Designing an antibody Fv against a Rathayibacter DUF2218 protein

The starting design is an antibody Fv that sits across a helix and a neighbouring strand of a DUF2218 domain-containing protein from an unclassified Rathayibacter. All structures and outcomes here come from computed models of the complex, not from measurements.

Target sequence: MIALRADVGGLDSRALPELLRRLRRHRHVQVGGRQWIAVLPEVGSVLLTDGAELVLDVLVERRALLPIVIDALEAELRRDGFRERLALRWSTPDAVPVPFR

Starting design: VH: DVQLQESGPSLVKPSQTLSLTCSVTGDSITVFEWSWIRKFPGNRLEYMGYVINEENINYNPSLKSRISITRDTSKNQYYLDLNSVTTEDTATYYCANLVQYYWGQGTLVTVSA VL: DIVLTQSPATLSVTPGNSVSLSCRASQSVGSFLHWYQQKSHESPRLLIKAASTRMSGIPSRFSGSGSGTDFTLSINSVETEDFGMYFCQQNLTDNDTFGGGTKLEIK

Folding the sequences together gives this model.
Amino acid sequence: MIALRADVGGLDSRALPELLRRLRRHRHVQVGGRQWIAVLPEVGSVLLTDGAELVLDVLVERRALLPIVIDALEAELRRDGFRERLALRWSTPDAVPVPFR
Amino acid sequence: DVQLQESGPSLVKPSQTLSLTCSVTGDSITVFEWSWIRKFPGNRLEYMGYVINEENINYNPSLKSRISITRDTSKNQYYLDLNSVTTEDTATYYCANLVQYYWGQGTLVTVSA
Amino acid sequence: DIVLTQSPATLSVTPGNSVSLSCRASQSVGSFLHWYQQKSHESPRLLIKAASTRMSGIPSRFSGSGSGTDFTLSINSVETEDFGMYFCQQNLTDNDTFGGGTKLEIK
Repeated sequence: MIALRADVGGLDSRALPELLRRLRRHRHVQVGGRQWIAVLPEVGSVLLTDGAELVLDVLVERRALLPIVIDALEAELRRDGFRERLALRWSTPDAVPVPFR
Repeated sequence: DVQLQESGPSLVKPSQTLSLTCSVTGDSITVFEWSWIRKFPGNRLEYMGYVINEENINYNPSLKSRISITRDTSKNQYYLDLNSVTTEDTATYYCANLVQYYWGQGTLVTVSA
Repeated sequence: DIVLTQSPATLSVTPGNSVSLSCRASQSVGSFLHWYQQKSHESPRLLIKAASTRMSGIPSRFSGSGSGTDFTLSINSVETEDFGMYFCQQNLTDNDTFGGGTKLEIK
């Protein structure tokens, strides 16, 4: 299992809540005050953390799936007019976030 | 633009440790996967292993007893150590990111008495 | 290990003609098969990922097909800049393997 993180930047105060609402139209549960687990197409379960930026955390079963999951997340995040406004910063942190443990 | 540059000795004696550095600019080595690949004389490519982070490191089983891949995130560098080399380890060594498909230029290392 | 067998070892072609390069896996790799070009004194360049997805900036004369064990790289109307080595690579497992390569050379 590999932890994959995306930090979503480049969105103003109107666009970030709009993106978060769109992501939560998928099947989801709230797991904290500003955290949800949503089931996204072709990705599976994603931890959404709403803070200074939107942070997405995903567990990837094997490394060969990293490019596939990255492509699927980018496609989902850049839908419906967010294409040019998003700045994605990827990382592979050592530890998984608490809600996935 | 992401750039990878291999550095280290071009000549190593048998039984010594081959140590190479990959210096990365334009992206952080905390992002995705960082690999070592070598090309032998005769154009055969061999995947040596990867580091994603300290919890996700993997080595080619044929090298597992002699290889170490490590990183220093403060220098944005990752390293290859290959112990107990023989002339069979003479090759061009590449560092690469195989998630974003970046390759270094390669460095020829000759193992010779 | 998953063995990738490329054929032919050398392929001589007149520019303008079309060619196909074969890669056969010893066991199924699904679509986790990738094609690289390597010219003299250059690092490998990814042409096709995941059997059939052409990378940005790669000319449309390059295409990939196949899944499982049998894969083909096709080059329609070979140009002089296409000569060099071509490798397939699998990454289904954590132990990637490469094919032995096909040398594409001028006839």

Numbering runs sequentially along each chain. Binder residues are marked VH or VL, and unmarked residues belong to the target.

On the helix, R63 forms salt bridges with VH E33 and VL D96, and VL F32 lies against A64, L65 and I68. VH V99 touches L66, and VL K49 pairs with D71. CDR-H1 meets the strand around W90, while CDR-H2 reaches the following loop, T92 to D94. Each variant is compared with the parent sequence, meaning the best design so far.

What does VH V31F + VH F32Y + VH Y50T do? In the parent sequence, VH V31 touches W90, VH F32 rests against L4, I70 and W90, and VH Y50 lies against R63. The combination is predicted to impair binding severely. The model finds no reliable placement for this variant, so its contacts are unknown and no single change can be blamed.

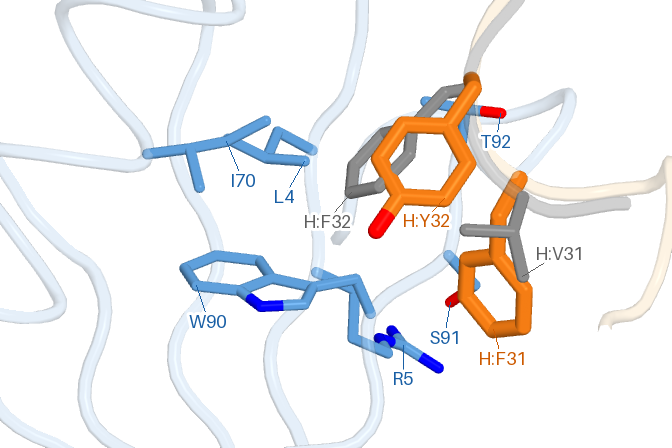
VH F32Y and VH V31F, laid onto the earlier pose near target L4, I70, W90 and T92, with old side chains gray, new ones orange and target residues blue. In every panel, a dashed line is a polar contact in that particular model; some don't hold up in repeat predictions, and the text doesn't count them.

What about VH F32Y alone? Besides its nonpolar contacts, the phenylalanine makes a backbone hydrogen bond to T92. The change is predicted to be deleterious. Tyrosine keeps only the contact with I70, which suggests that its added hydroxyl fits poorly in this hydrophobic patch.

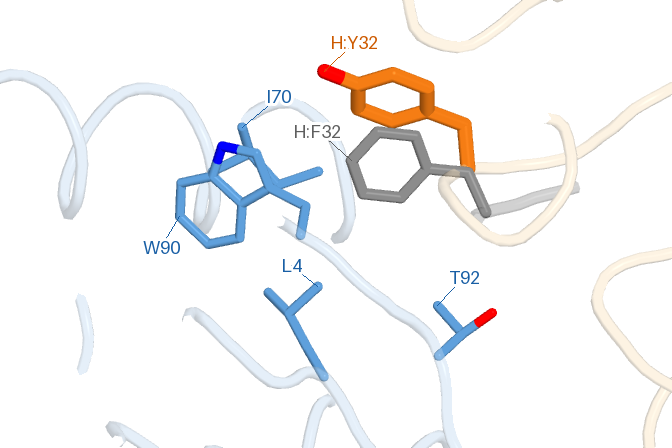
VH F32Y with target L4, I70, W90 and T92.

How does VH E33D fare? This CDR-H1 glutamate lies against R63 and pairs with its charge. The change is predicted to be neutral. Aspartate keeps both interactions, although VH V99 leaves L66 and VL T93 loses its hydrogen bond to R63. Either acid apparently reaches the arginine, and the parent sequence stays.

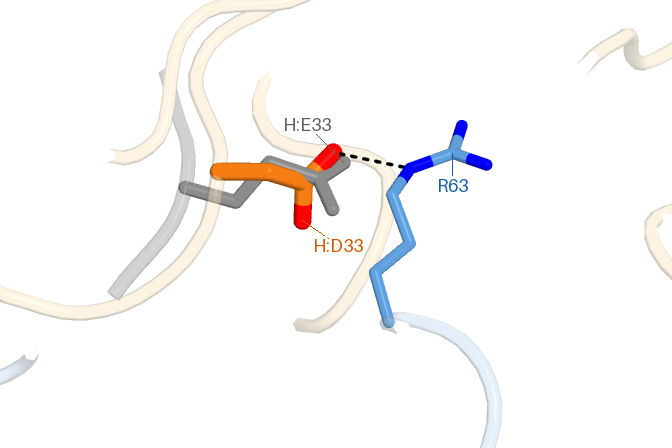
VH E33D with target R63.

What follows from VH N56Q + VL F32M? VH N56 in CDR-H2 only grazes M1 and I2, whereas VL F32 in CDR-L1 covers A64, L65 and I68. The pair is predicted to impair binding. No dependable model of the complex emerges. Losing a flat ring against the helix is a plausible cause, but the glutamine could also contribute.

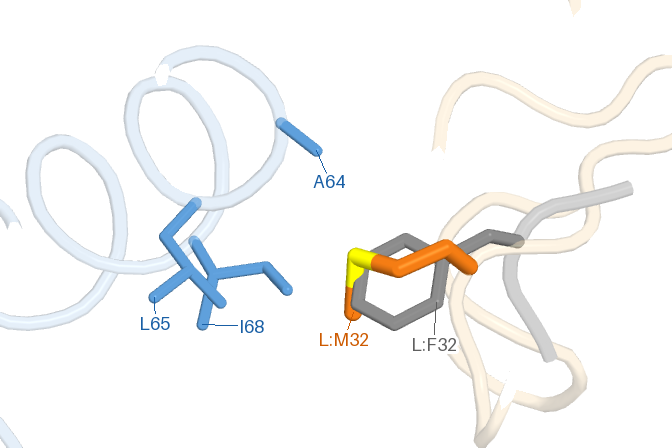
VL F32M with target A64, L65 and I68.

What is the effect of VH V31N + VH Q100F + VL L92K? VH V31 touches W90, VH Q100 in CDR-H3 has no lasting contact, and VL L92 in CDR-L3 brushes R62 and A64. Together they are predicted to improve binding, and this variant becomes the parent sequence.

VH N31 now lies against S91 and hydrogen-bonds to the T92 backbone. VH F100 meets I70 and W90, while VH F32 shifts from I70 toward S91 and T92. VL K92 makes no stable contact. A polar group by exposed backbone and a ring on a nonpolar surface both make chemical sense, but their contributions cannot be separated here.

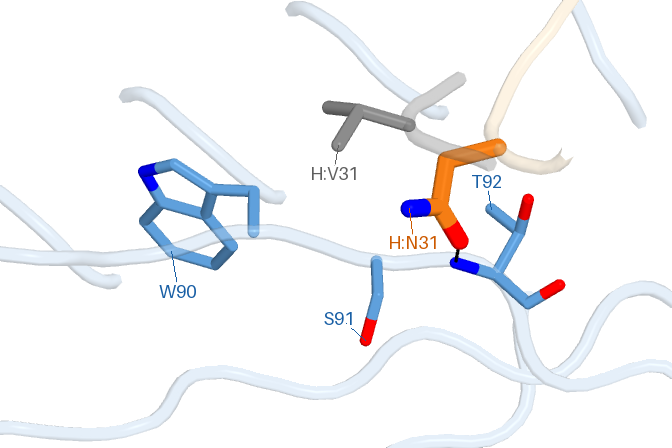
VH V31N with target W90, S91 and T92.

What happens with VH Y50E? The CDR-H2 tyrosine lies against R63. Replacing it is predicted to be deleterious. The glutamate forms a salt bridge with R63, but VH E33 loses its own. The new acid probably just competes with an existing partner, at the cost of an aromatic surface.

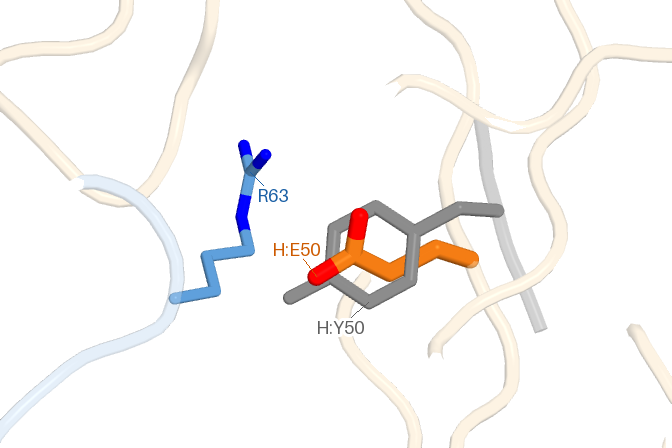
VH Y50E with target R63.

How does the design respond to VH N53K + VL F32V + VL D94E? VH N53 grazes target D94, VL F32 covers A64, L65 and I68, and VL D94 has a salt bridge with R63. This set is predicted to impair binding. VH K53 pairs with target D94 and VL E94 keeps the bridge to R63, but VL V32 reaches only I68. Reduced coverage of the helix may outweigh the new charge pair, though none of these changes is tested alone.

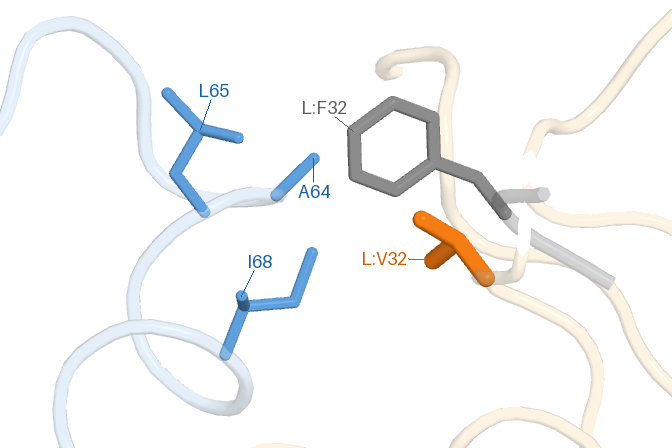
VL F32V with target A64, L65 and I68.

Does VH L98M make a difference? This CDR-H3 leucine has no persistent contact with the target. The swap is predicted to be neutral and is not kept. Methionine only skims P67, consistent with a peripheral position that tolerates a similar hydrophobic side chain.

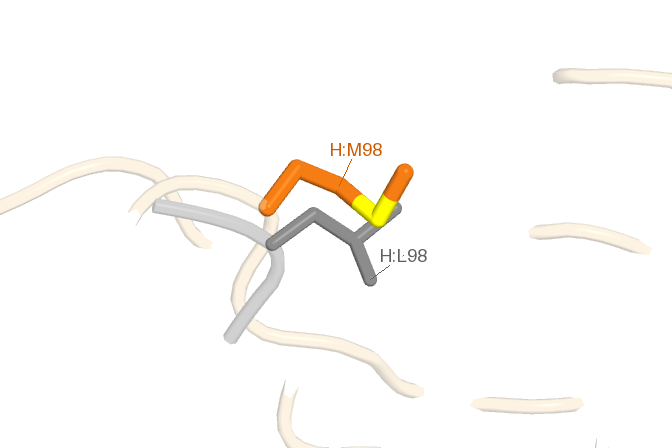
VH L98M, with no target residue close enough to be drawn.

What comes of VH F100Q + VL K92Y? VH F100 rests on I70 and W90, while VL K92 has no regular partner. The result is predicted to be neutral, so the parent sequence is unchanged. The restored glutamine gives up the ring's contacts, while the tyrosine lies against R62 and hydrogen-bonds to it through backbone. The two effects may cancel, or VH N31, which remains, may have supplied much of the earlier gain.

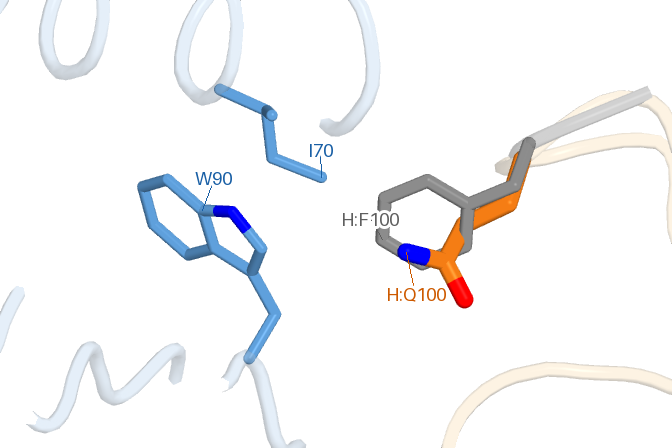
VH F100Q with target I70 and W90.

How about VH N31H + VH V99L? The asparagine touches S91 and bonds to the T92 backbone, and the CDR-H3 valine touches L66. These changes are predicted to be deleterious. Histidine bonds to the W90 backbone instead and contacts W90 and S91, while leucine adds P67. VH F32 moves off S91 and T92, back toward I70. The larger side chains may seat CDR-H1 less well, but the contacts give no clear explanation.

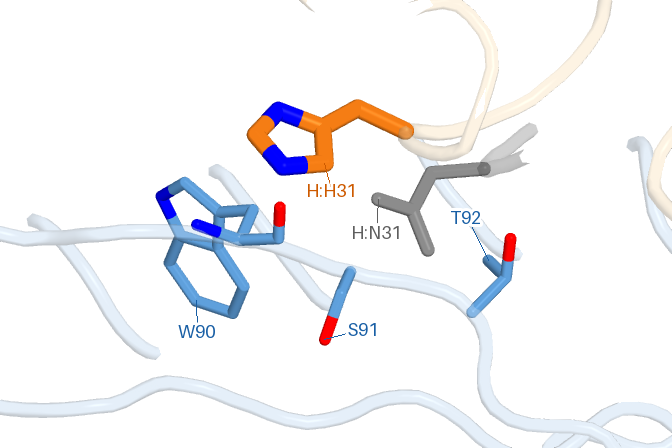
VH N31H with target W90, S91 and T92.

What does VH E54I bring? This CDR-H2 glutamate has no steady partner in the parent sequence, though it lay near the like charge of target D94 in the starting design. The change is predicted to improve binding and is carried forward.

Isoleucine rests against target D94, and its backbone forms a hydrogen bond there. CDR-H1 also gains backbone-to-backbone hydrogen bonds, from VH S28 and VH T30 to W90 and from VH N31 to T92. Removing charge repulsion probably lets both loops settle along the target's strand and the loop beyond it.

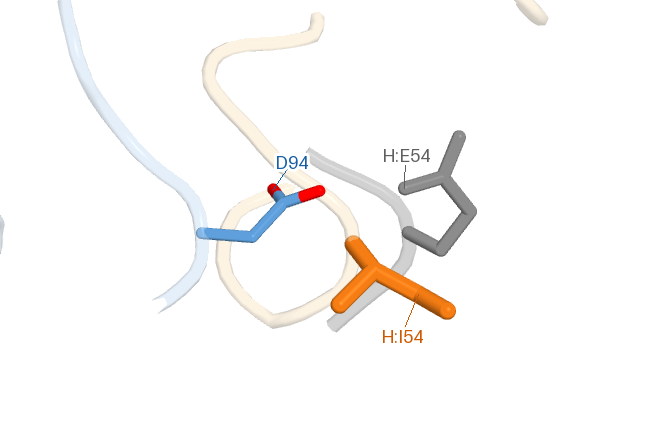
VH E54I with target D94, the old binder laid onto the new pose.

What is the result of VH I29V? The isoleucine in CDR-H1 makes only a glancing contact with W90. Shortening it is predicted to impair binding. Valine has no stable target contact, and the new backbone pairing with W90 and T92 disappears. In this parent sequence, the residue may help hold the loop's shape.

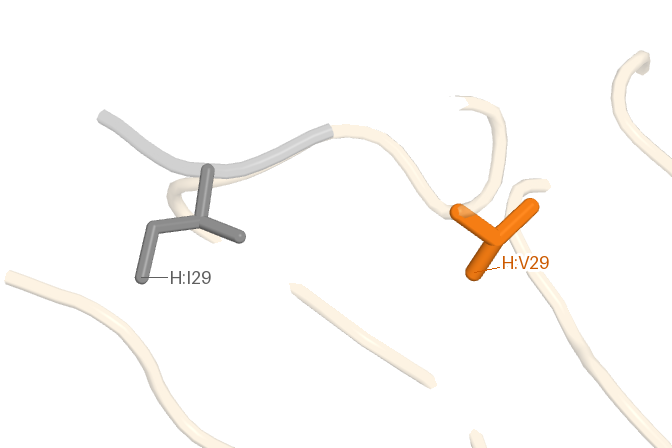
VH I29V, the old binder laid onto the new pose, with no target residue close enough to be drawn.

How does VH N53T compare? The asparagine sits against target D94. Threonine here is predicted to be deleterious. It hardly reaches that residue, and CDR-H1 again loses its backbone pairing. A shorter, branched side chain may support the fit of the two loops less well.

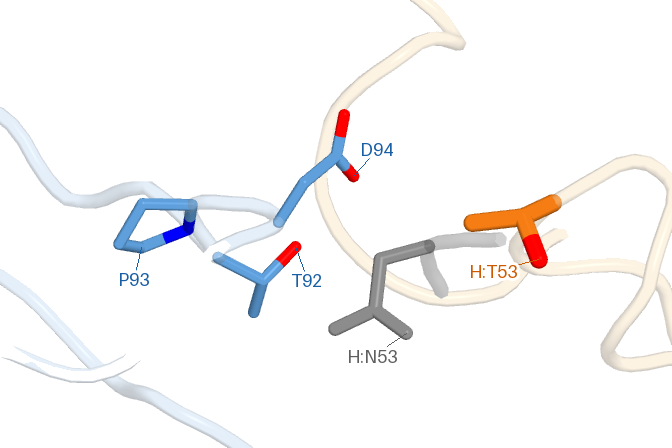
VH N53T with target T92, P93 and D94.

What happens with VH I29V + VH L98M? VH I29 grazes W90, and VH L98 now lightly touches R63 and P67. The pair is predicted to impair binding. Methionine skims P67 and VH Y101 gains a contact there, but the CDR-H1 backbone pairing is lost. This resembles VH I29V alone, so methionine appears to offer no rescue.

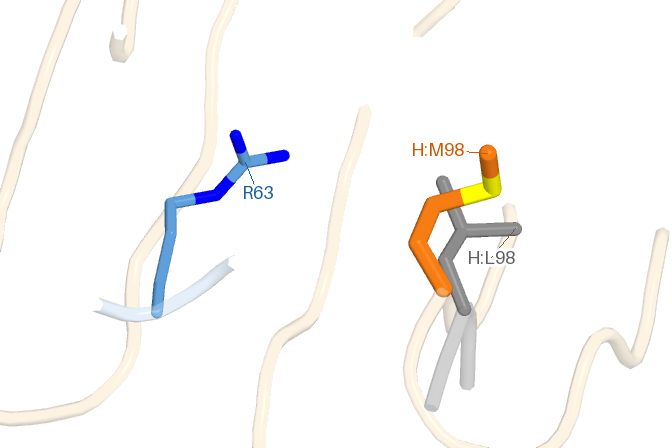
VH L98M with target R63.

And VH S35D? This serine at the end of CDR-H1 hydrogen-bonds to R63. The change is predicted to be deleterious. Aspartate makes a salt bridge to R63, yet the backbone pairing with W90 and T92 is again lost. As with VH Y50E, another acid beside an arginine that already has partners may bring more crowding of charge than useful attraction.

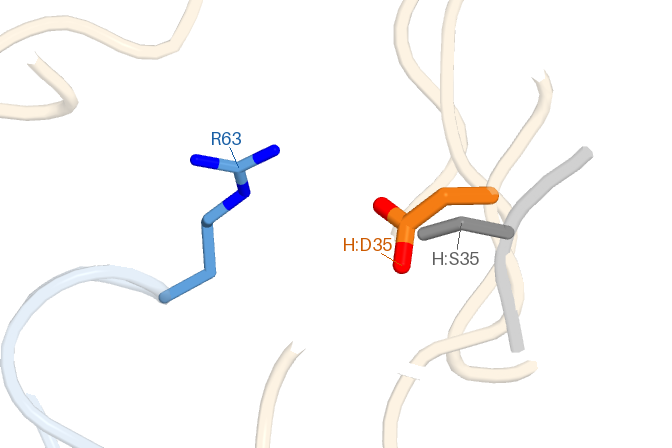
VH S35D with target R63.

What does VH I29V + VH W34A do? VH I29 just reaches W90, while VH W34, also in CDR-H1, has no consistent target contact. The combination is predicted to be beneficial, and it becomes the parent sequence.

Valine still grazes W90, alanine makes no lasting contact, and the backbone pairing survives. Elsewhere, VH N56 settles against I2, and the framework residue VH R71 hydrogen-bonds to T92. Since VH I29V alone was predicted to impair binding, VH W34A makes the difference in this background, although it is not tested by itself. Removing the bulky ring may let the loops and nearby framework repack.

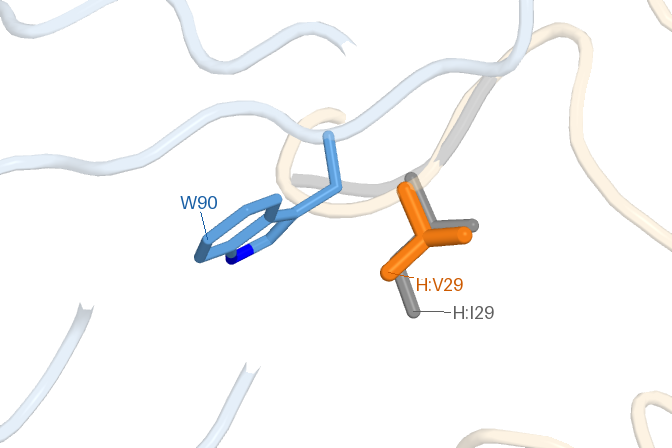
VH I29V with target W90.

What is the outcome of VH E33S + VH N56F + VH Y101M? VH E33 pairs with R63, VH N56 touches I2 and bonds to the M1 backbone, and VH Y101 in CDR-H3 brushes P67. This variant is predicted to be strongly deleterious and is not kept. Its position on the target cannot be modelled with confidence. Losing both a salt bridge and a hydrogen bond could explain this, but the changes cannot be weighed separately.

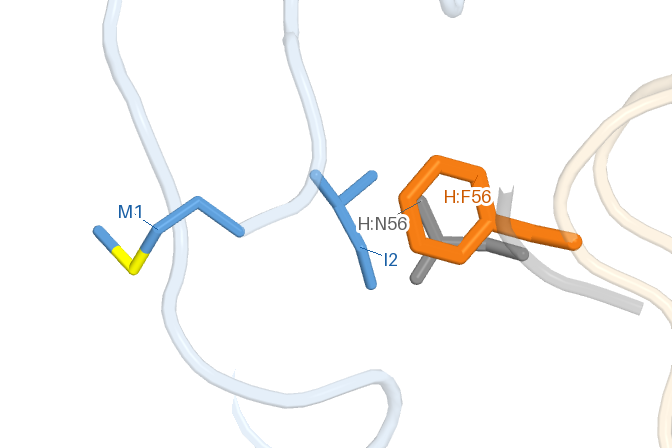
VH N56F with target M1 and I2.

The best design overall carries VH I29V + VH V31N + VH W34A + VH E54I + VH Q100F + VL L92K. It is predicted to bind far better than the starting design, and its interface is modelled with confidence.

Final design: VH: DVQLQESGPSLVKPSQTLSLTCSVTGDSVTNFEASWIRKFPGNRLEYMGYVINIENINYNPSLKSRISITRDTSKNQYYLDLNSVTTEDTATYYCANLVFYYWGQGTLVTVSA VL: DIVLTQSPATLSVTPGNSVSLSCRASQSVGSFLHWYQQKSHESPRLLIKAASTRMSGIPSRFSGSGSGTDFTLSINSVETEDFGMYFCQQNKTDNDTFGGGTKLEIK

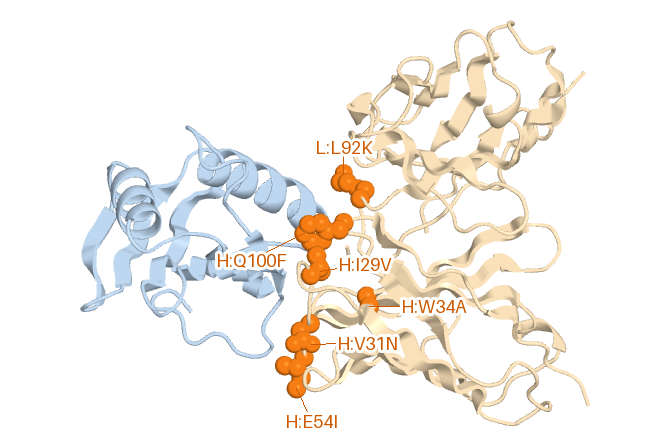
The whole final complex, with the target pale blue, the binder pale orange and side chains that differ from the start as orange spheres.

On the target's helix, the predictions favor surrounding R63 with acids at VH 33 and VL 96, an aromatic ring at VH 50 and a small hydrogen-bonding residue at VH 35. Extra acids at VH 35 or VH 50 are best avoided, even though they form salt bridges. The best design also keeps VL K49 opposite D71 and VL F32 against A64 and I68. Both variants replacing that ring fared worse, albeit alongside other changes.

For the nonpolar surface of L4, I70 and W90, the predictions favor phenylalanine over tyrosine at VH 32. VH F100 adds coverage, though its own benefit is unproven. Along W90 to T92, they favor a CDR-H1 that pairs backbone to backbone, with asparagine at VH 31 and with valine at VH 29 only when accompanied by alanine at VH 34. Near target D94, they favor asparagine at VH 53 and isoleucine rather than an acid at VH 54, with VH R71 supplying the opposite charge. Above all, the predictions favor preserving that backbone fit over adding a charge pair that disturbs it.